A minibinder for an E2F/DP winged-helix domain

An aspartate sits on a loop beside a largely hydrophobic, helical patch of the target, an E2F/DP family winged-helix DNA-binding domain-containing protein from Otomorpha. This design run began with an 84-residue minibinder modelled against that patch.

Target: THTHTTEPHFAWHYRCDVSLWKLTKRFMELFCMAPDGILDLKEATQKLGTHKRRVYDITNVLFGIDVIQKESANKIKWS

Starting binder: SALDALTDLGGVQVVILEMVHPHLRRKGGLSRAQRKRRLKRVAERIKRMLKRQADAAGSKDARRLAAAQQREIDRQFDALVAAD

This is the structural model for those sequences.
């Protein structure tokens, strides 16, 4: 059963237009509220309504400046 | 374009630094001096990353943009420390 959530007027254009800094702010808010300081990236991707590539763009920066480290598969924590 | 990518990176970095500060305040066991030191370490890493990206782009415009971004990070750091 194919869903037709990709309607022509539809929100995926708005998601594609969300600037990276606004997406980063929403990501960091999720991370700041995460229990025990551990964020599940699959959950974050879903909650942000974005492609996993955009989440990786954010986490690559966070890894590069040593703000996060890997906790386990798909999970990050504060350094 | 390379300038667009650098602009995006700068915006992301400003947000990250802004959000690291409240995390450090909530984290127990850190003195004000220790929070400042950790925040400074992040700010310096951000500036280094901005420089590396501008150098990779190889243009005067990219290096000028990165320098402006680095000054903004310094201003932000000072403001966060003052508010701490």
């Amino acid at each position: 059963t194919h869903t037709h959530t990709t309607e022509p007027h539809f929100a995926w254009h708005y998601r594609c237009d969300v600037s990276l800094w606004k997406l980063t702010k929403r990501f960091m808010e999720l991370f700041c509220m995460a229990p025990d300081g551990i964020l599940d990236l699959k959950e974050a991707t879903q909650k942000l309504g974005t492609h996993k590539r955009r989440v990786y763009d954010i986490t690559n920066v966070l890894f590069g400046i040593d703000v996060i480290q890997k906790e386990s598969a798909n999970k990050i924590k504060w350094s | 374009s390379a300038l667009d990518a650098l602009t995006d990176l700068g915006g992301v970095q400003v947000v990250i630094l802004e959000m690291v500060h409240p995390h450090l305040r909530r984290k127990g066991g850190l003195s004000r001096a220790q929070r400042k030191r950790r925040l400074k370490r992040v700010a310096e890493r951000i500036k280094r990353m901005l420089k590396r990206q501008a150098d990779a782009a190889g243009s005067k415009d990219a290096r000028r943009l990165a320098a402006a971004q680095q000054r903004e990070i310094d201003r932000q750091f000072d403001a966060l420390v003052a508010a701490d």

The aspartate, target D66, formed a salt bridge with R45 on the binder's second helix, while binder I46 and M49 leaned on target I65. The binder's first helix ran across target L20, W21, T24, M28 and V61 and reached W78. All structures were computed, and each change in binding was judged by how a model scored the interface, with no lab measurement.

The first mutant, M19F in the binder's first helix, left predicted affinity about level. Methionine had touched target M28 and E29, and the ring added K25 and C32. The wider reach brought no clear benefit, so the starting design remained the running best.

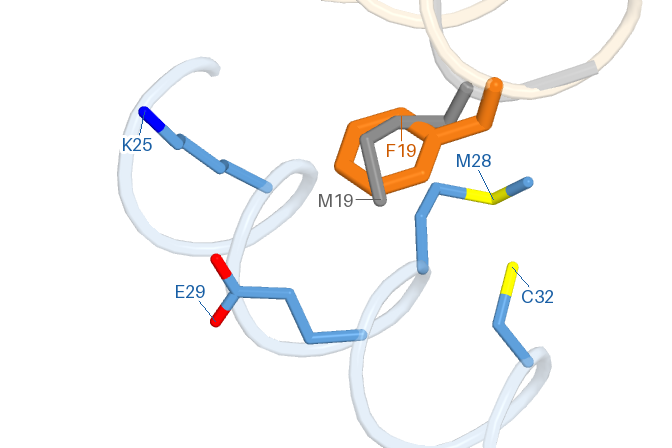
M19F near target K25, M28, E29 and C32, with the old side chain gray, the new one orange and target residues blue. Here and below, any dashes link polar atoms that lie close in one sampled model; a bond that most other predictions lack is treated as absent in the text.

R45I, in the second helix, gave a large predicted loss. Arginine had rested on target I65 and paired with D66, whereas the mutant could not be placed on the target with confidence. The missing salt bridge is a plausible cause.

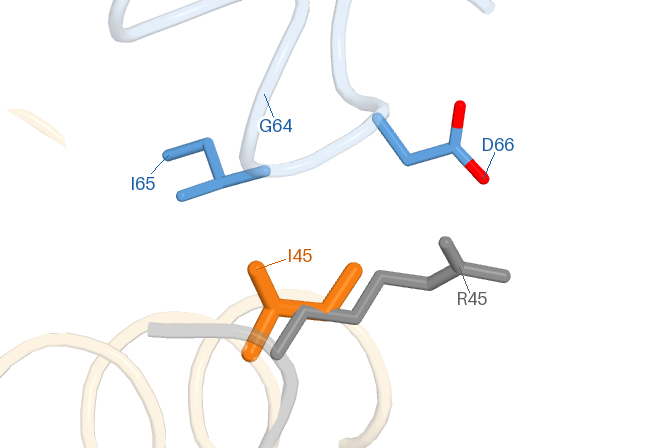
R45I beside target G64, I65 and D66.

Swapping in Q13L and M19P together, both in the first helix, was expected to enhance affinity. Glutamine had only grazed target V61 and I65, and leucine settled against both, a natural match for hydrophobic neighbors. Proline kept only M28, while binder V14 and L65 picked up target W12. Leucine seems the likelier contributor, but neither swap was tested alone. Both entered the running best.

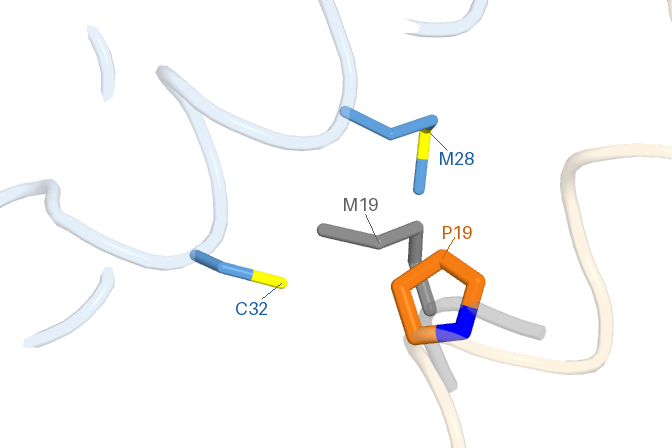
M19P near target M28 and C32, with the old binder laid onto the new pose.

R45F with A68G was far inferior by the score. No reliable pose emerged. Phenylalanine cannot pair with target D66 as arginine had, and glycine may have loosened the third helix, where alanine had only brushed target W12.

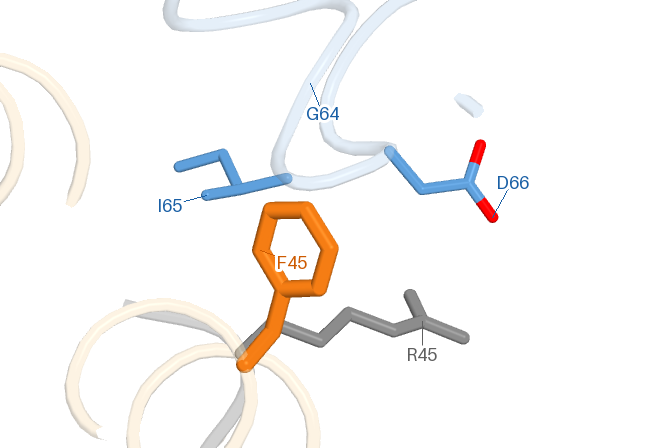
R45F near target G64, I65 and D66, with the mutant laid onto the earlier design's pose.

For the first-helix pair T7Y and V15G, the predicted effect was strongly negative. Tyrosine kept threonine's contacts with target R15 and C16 and added Y14. Glycine, however, gave up valine's snug fit against target W21, T24 and K25. That gap, and glycine's poor helix propensity, may have outweighed a new salt bridge from binder E18 to target K25.

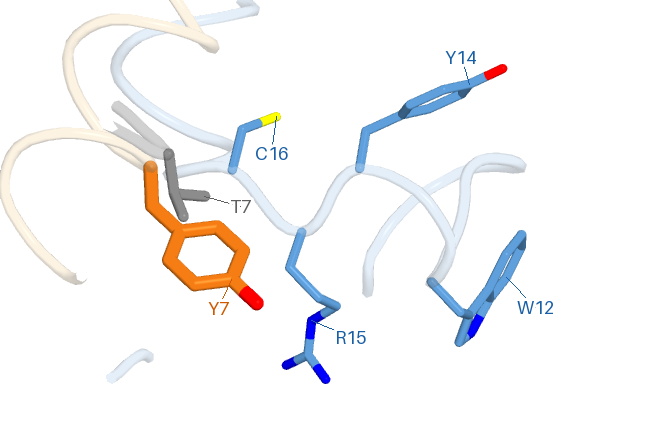
T7Y among target W12, Y14, R15 and C16.

L9I made no real difference to the prediction and was not kept. The first-helix leucine had pressed on target V61, which isoleucine scarcely reached. Binder T7 and V14 also lost contacts, suggesting that these were dispensable.

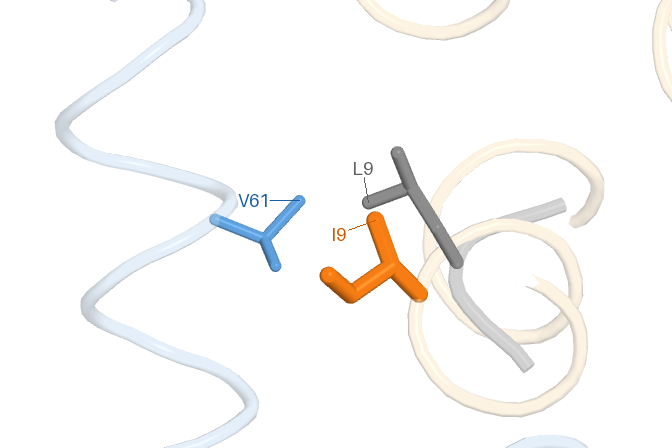
L9I next to target V61.

The combination of R45D and E72D was expected to reduce affinity. Aspartate 45 still touched target I65, but replaced the salt bridge with a like charge near D66. In the third helix, the shorter D72 lost glutamate's hydrogen bond to target H9 and its contact with F10, and the pose shifted. The loss was milder than with isoleucine or phenylalanine at 45, which charge alone does not explain.

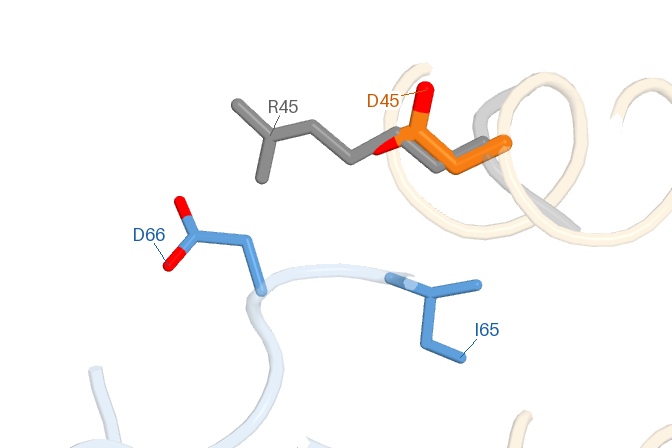
R45D beside target I65 and D66.

M49Y and E72N together brought a steep predicted loss. In the second helix, tyrosine touched target G64 and I65 just as methionine had. Asparagine dropped the hydrogen bond to target H9 and only skimmed P8, and the binder moved. Either swap could have been responsible.

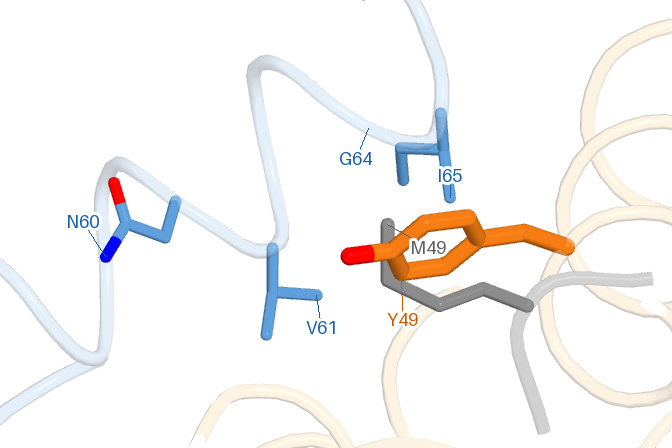
M49Y near target N60, V61, G64 and I65.

A mutant carrying H23K in the first helix and Q69L in the third was inferior by the score. The two positions kept their respective partners, target W78 and W12, although binder L65 lost touch with W12. Histidine's ring may suit tryptophan better than lysine's flexible chain, but the contacts do not settle it.

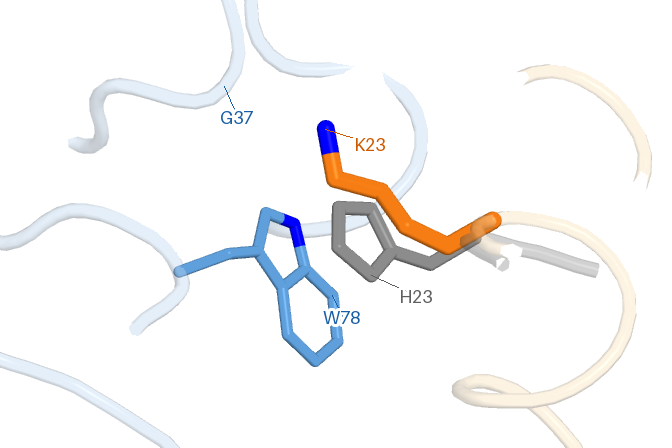
H23K with target G37 and W78.

With L3P and R75L, predicted affinity was essentially unchanged. The old side chains, in the first and third helices, had been at the fringe, near target R15 and H9 respectively, and neither replacement made a lasting contact. The binder took a different pose, and the running best stood.

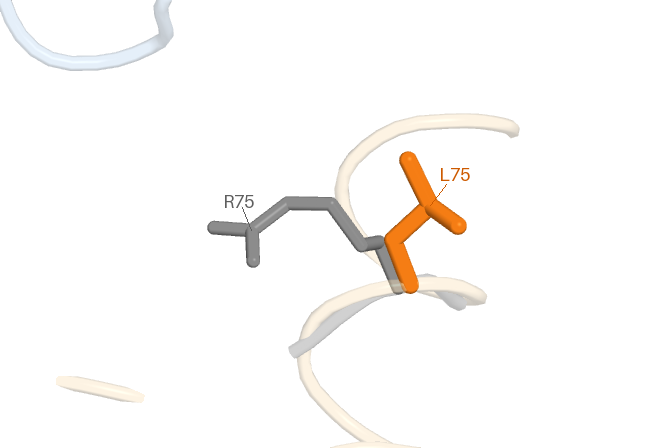
R75L, with the old binder laid onto the new pose and no target residue close enough to draw.

M49Y on its own was expected to reduce affinity sharply, so this swap needed no help from E72N to do harm. Tyrosine again met target G64 and I65. Binder R45 gained a hydrogen bond to the backbone of target D66, while binder I16 lost target V67. A rigid ring probably fits this spot less well than a pliable methionine.

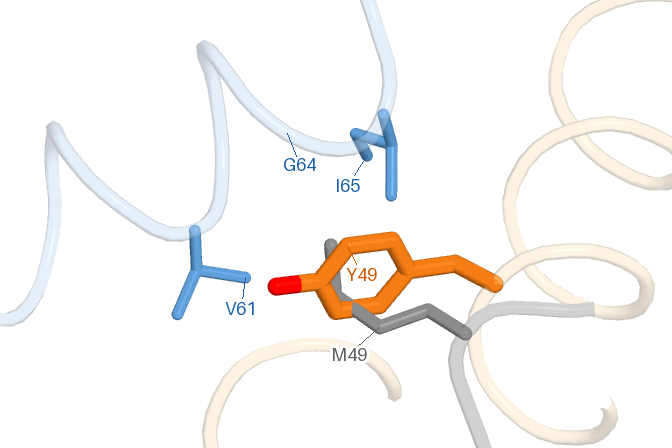
M49Y against target V61, G64 and I65.

D8E and G11K, both in the first helix, produced a predicted gain. Aspartate had touched target L20, while glutamate held no steady contact. Lysine lay against target W21, which glycine had hardly reached. As the pose shifted, binder V12 gained target W21 and binder I16 gained target T24, while binder T7 and V14 lost their contacts. Lysine's long chain suits an aromatic face, though the credit belongs to the pair, which joined the running best.

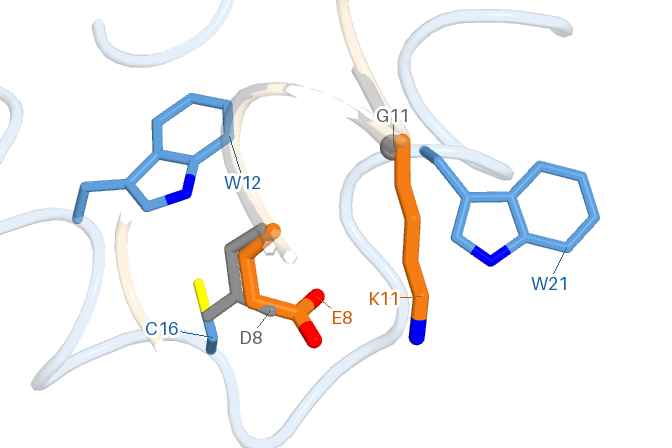
D8E and G11K near target W12, C16 and W21, with the old binder laid onto the new pose.

The predicted effect of K11V with I46W was heavily negative. Valine still touched target W21, and tryptophan, in the second helix, still touched I65. But the binder shifted, parting its L13 from target I65 and its R45 from the salt bridge with D66. The bulky tryptophan may have pried these apart, though it was not tested separately.

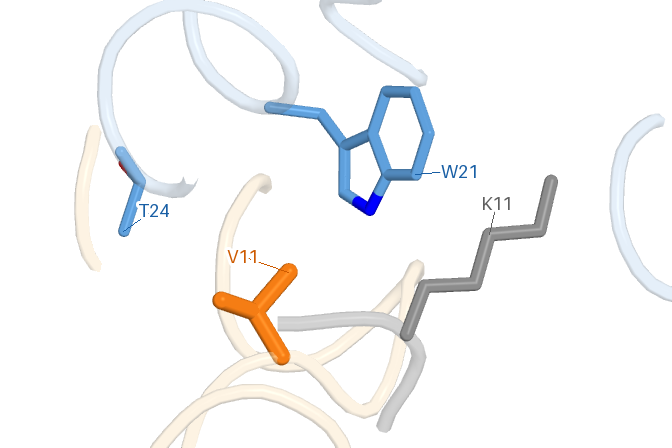
K11V beside target W21 and T24.

L9Y plus L13V was far inferior to the running best by the score. Tyrosine made firmer contact with target V61 than leucine 9 had in this pose, while the shorter valine lost I65 and only grazed V61. This fits the idea that position 13 needs leucine's reach, although tyrosine may share the blame.

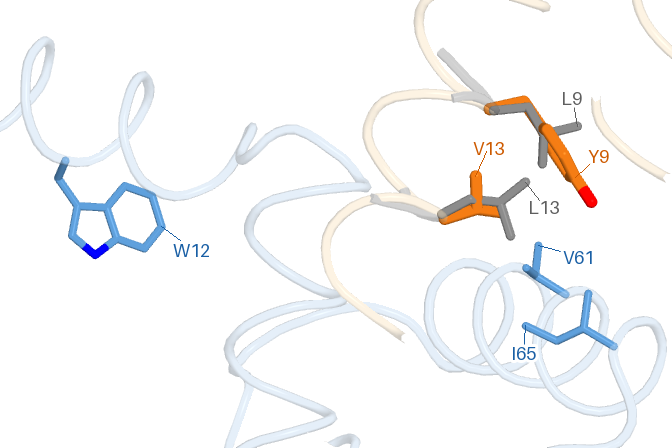
L13V and L9Y near target W12, V61 and I65.

V12L, in the first helix, led to a predicted loss. Valine had nestled among target L20, W21 and T24. Leucine reached I58 and V61 but let go of W21, suggesting that a compact side chain fits here better than a longer one with more neighbors.

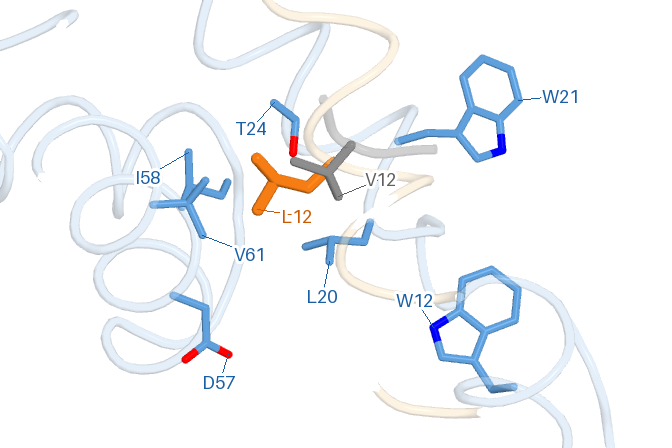
V12L among target L20, W21, T24, I58 and V61.

M49F was expected to reduce affinity greatly. Phenylalanine kept only a faint contact with target I65, where methionine had been well seated. Since it failed as tyrosine had, the ring looks a likelier problem than the hydroxyl.

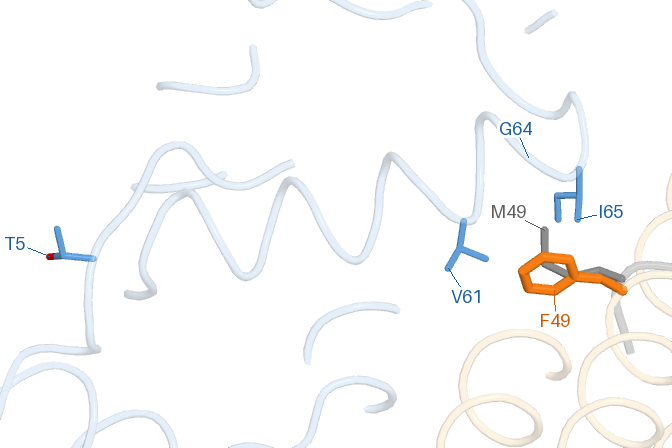
M49F near target V61, G64 and I65.

P19F was superior by the score and became the running best. Proline had touched only target M28, whereas phenylalanine spanned K25, M28, E29 and C32, and it restored a backbone NH to the first helix. The same ring had been neutral against methionine in the starting design, so the gain may largely reflect recovering what proline had given up.

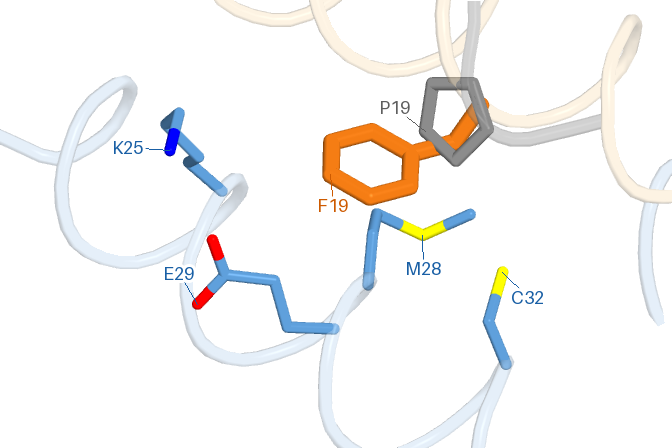
P19F against target K25, M28, E29 and C32.

That mutant was the best overall, carrying D8E, G11K, Q13L and M19F. It was far superior to the start by the score, with a confidently predicted interface in which binder E8 now hydrogen-bonded to the backbone of target L20 and W21.

Final binder: SALDALTELGKVLVVILEFVHPHLRRKGGLSRAQRKRRLKRVAERIKRMLKRQADAAGSKDARRLAAAQQREIDRQFDALVAAD

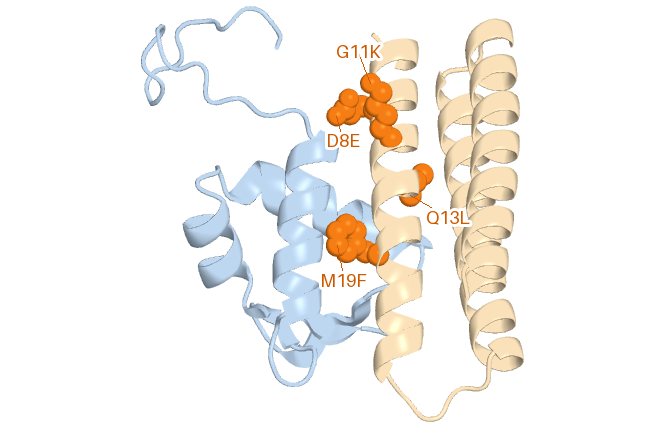
The final complex, with the target pale blue, the binder pale orange and side chains that differ from the start as orange spheres.

For this target, the predictions favor a closely fitted hydrophobic first helix. That means compact valines at binder positions 12 and 15 around target W21 and T24, leucine at 13 and isoleucine at 16 against target I65, and phenylalanine or methionine at 19 over target M28. Lysine at 11, against target W21, was favored together with glutamate at 8. On the second helix, they favor arginine at 45 for target D66, with isoleucine at 46 and flexible methionine at 49 on target I65.

The clearest things to avoid are aromatic rings at 49, replacing the arginine at 45 and leucine at 12. Shrinking 13 or 15 and enlarging 46 also look risky, though those swaps were only seen in pairs. Touching more target residues was, by itself, no guarantee of a predicted gain.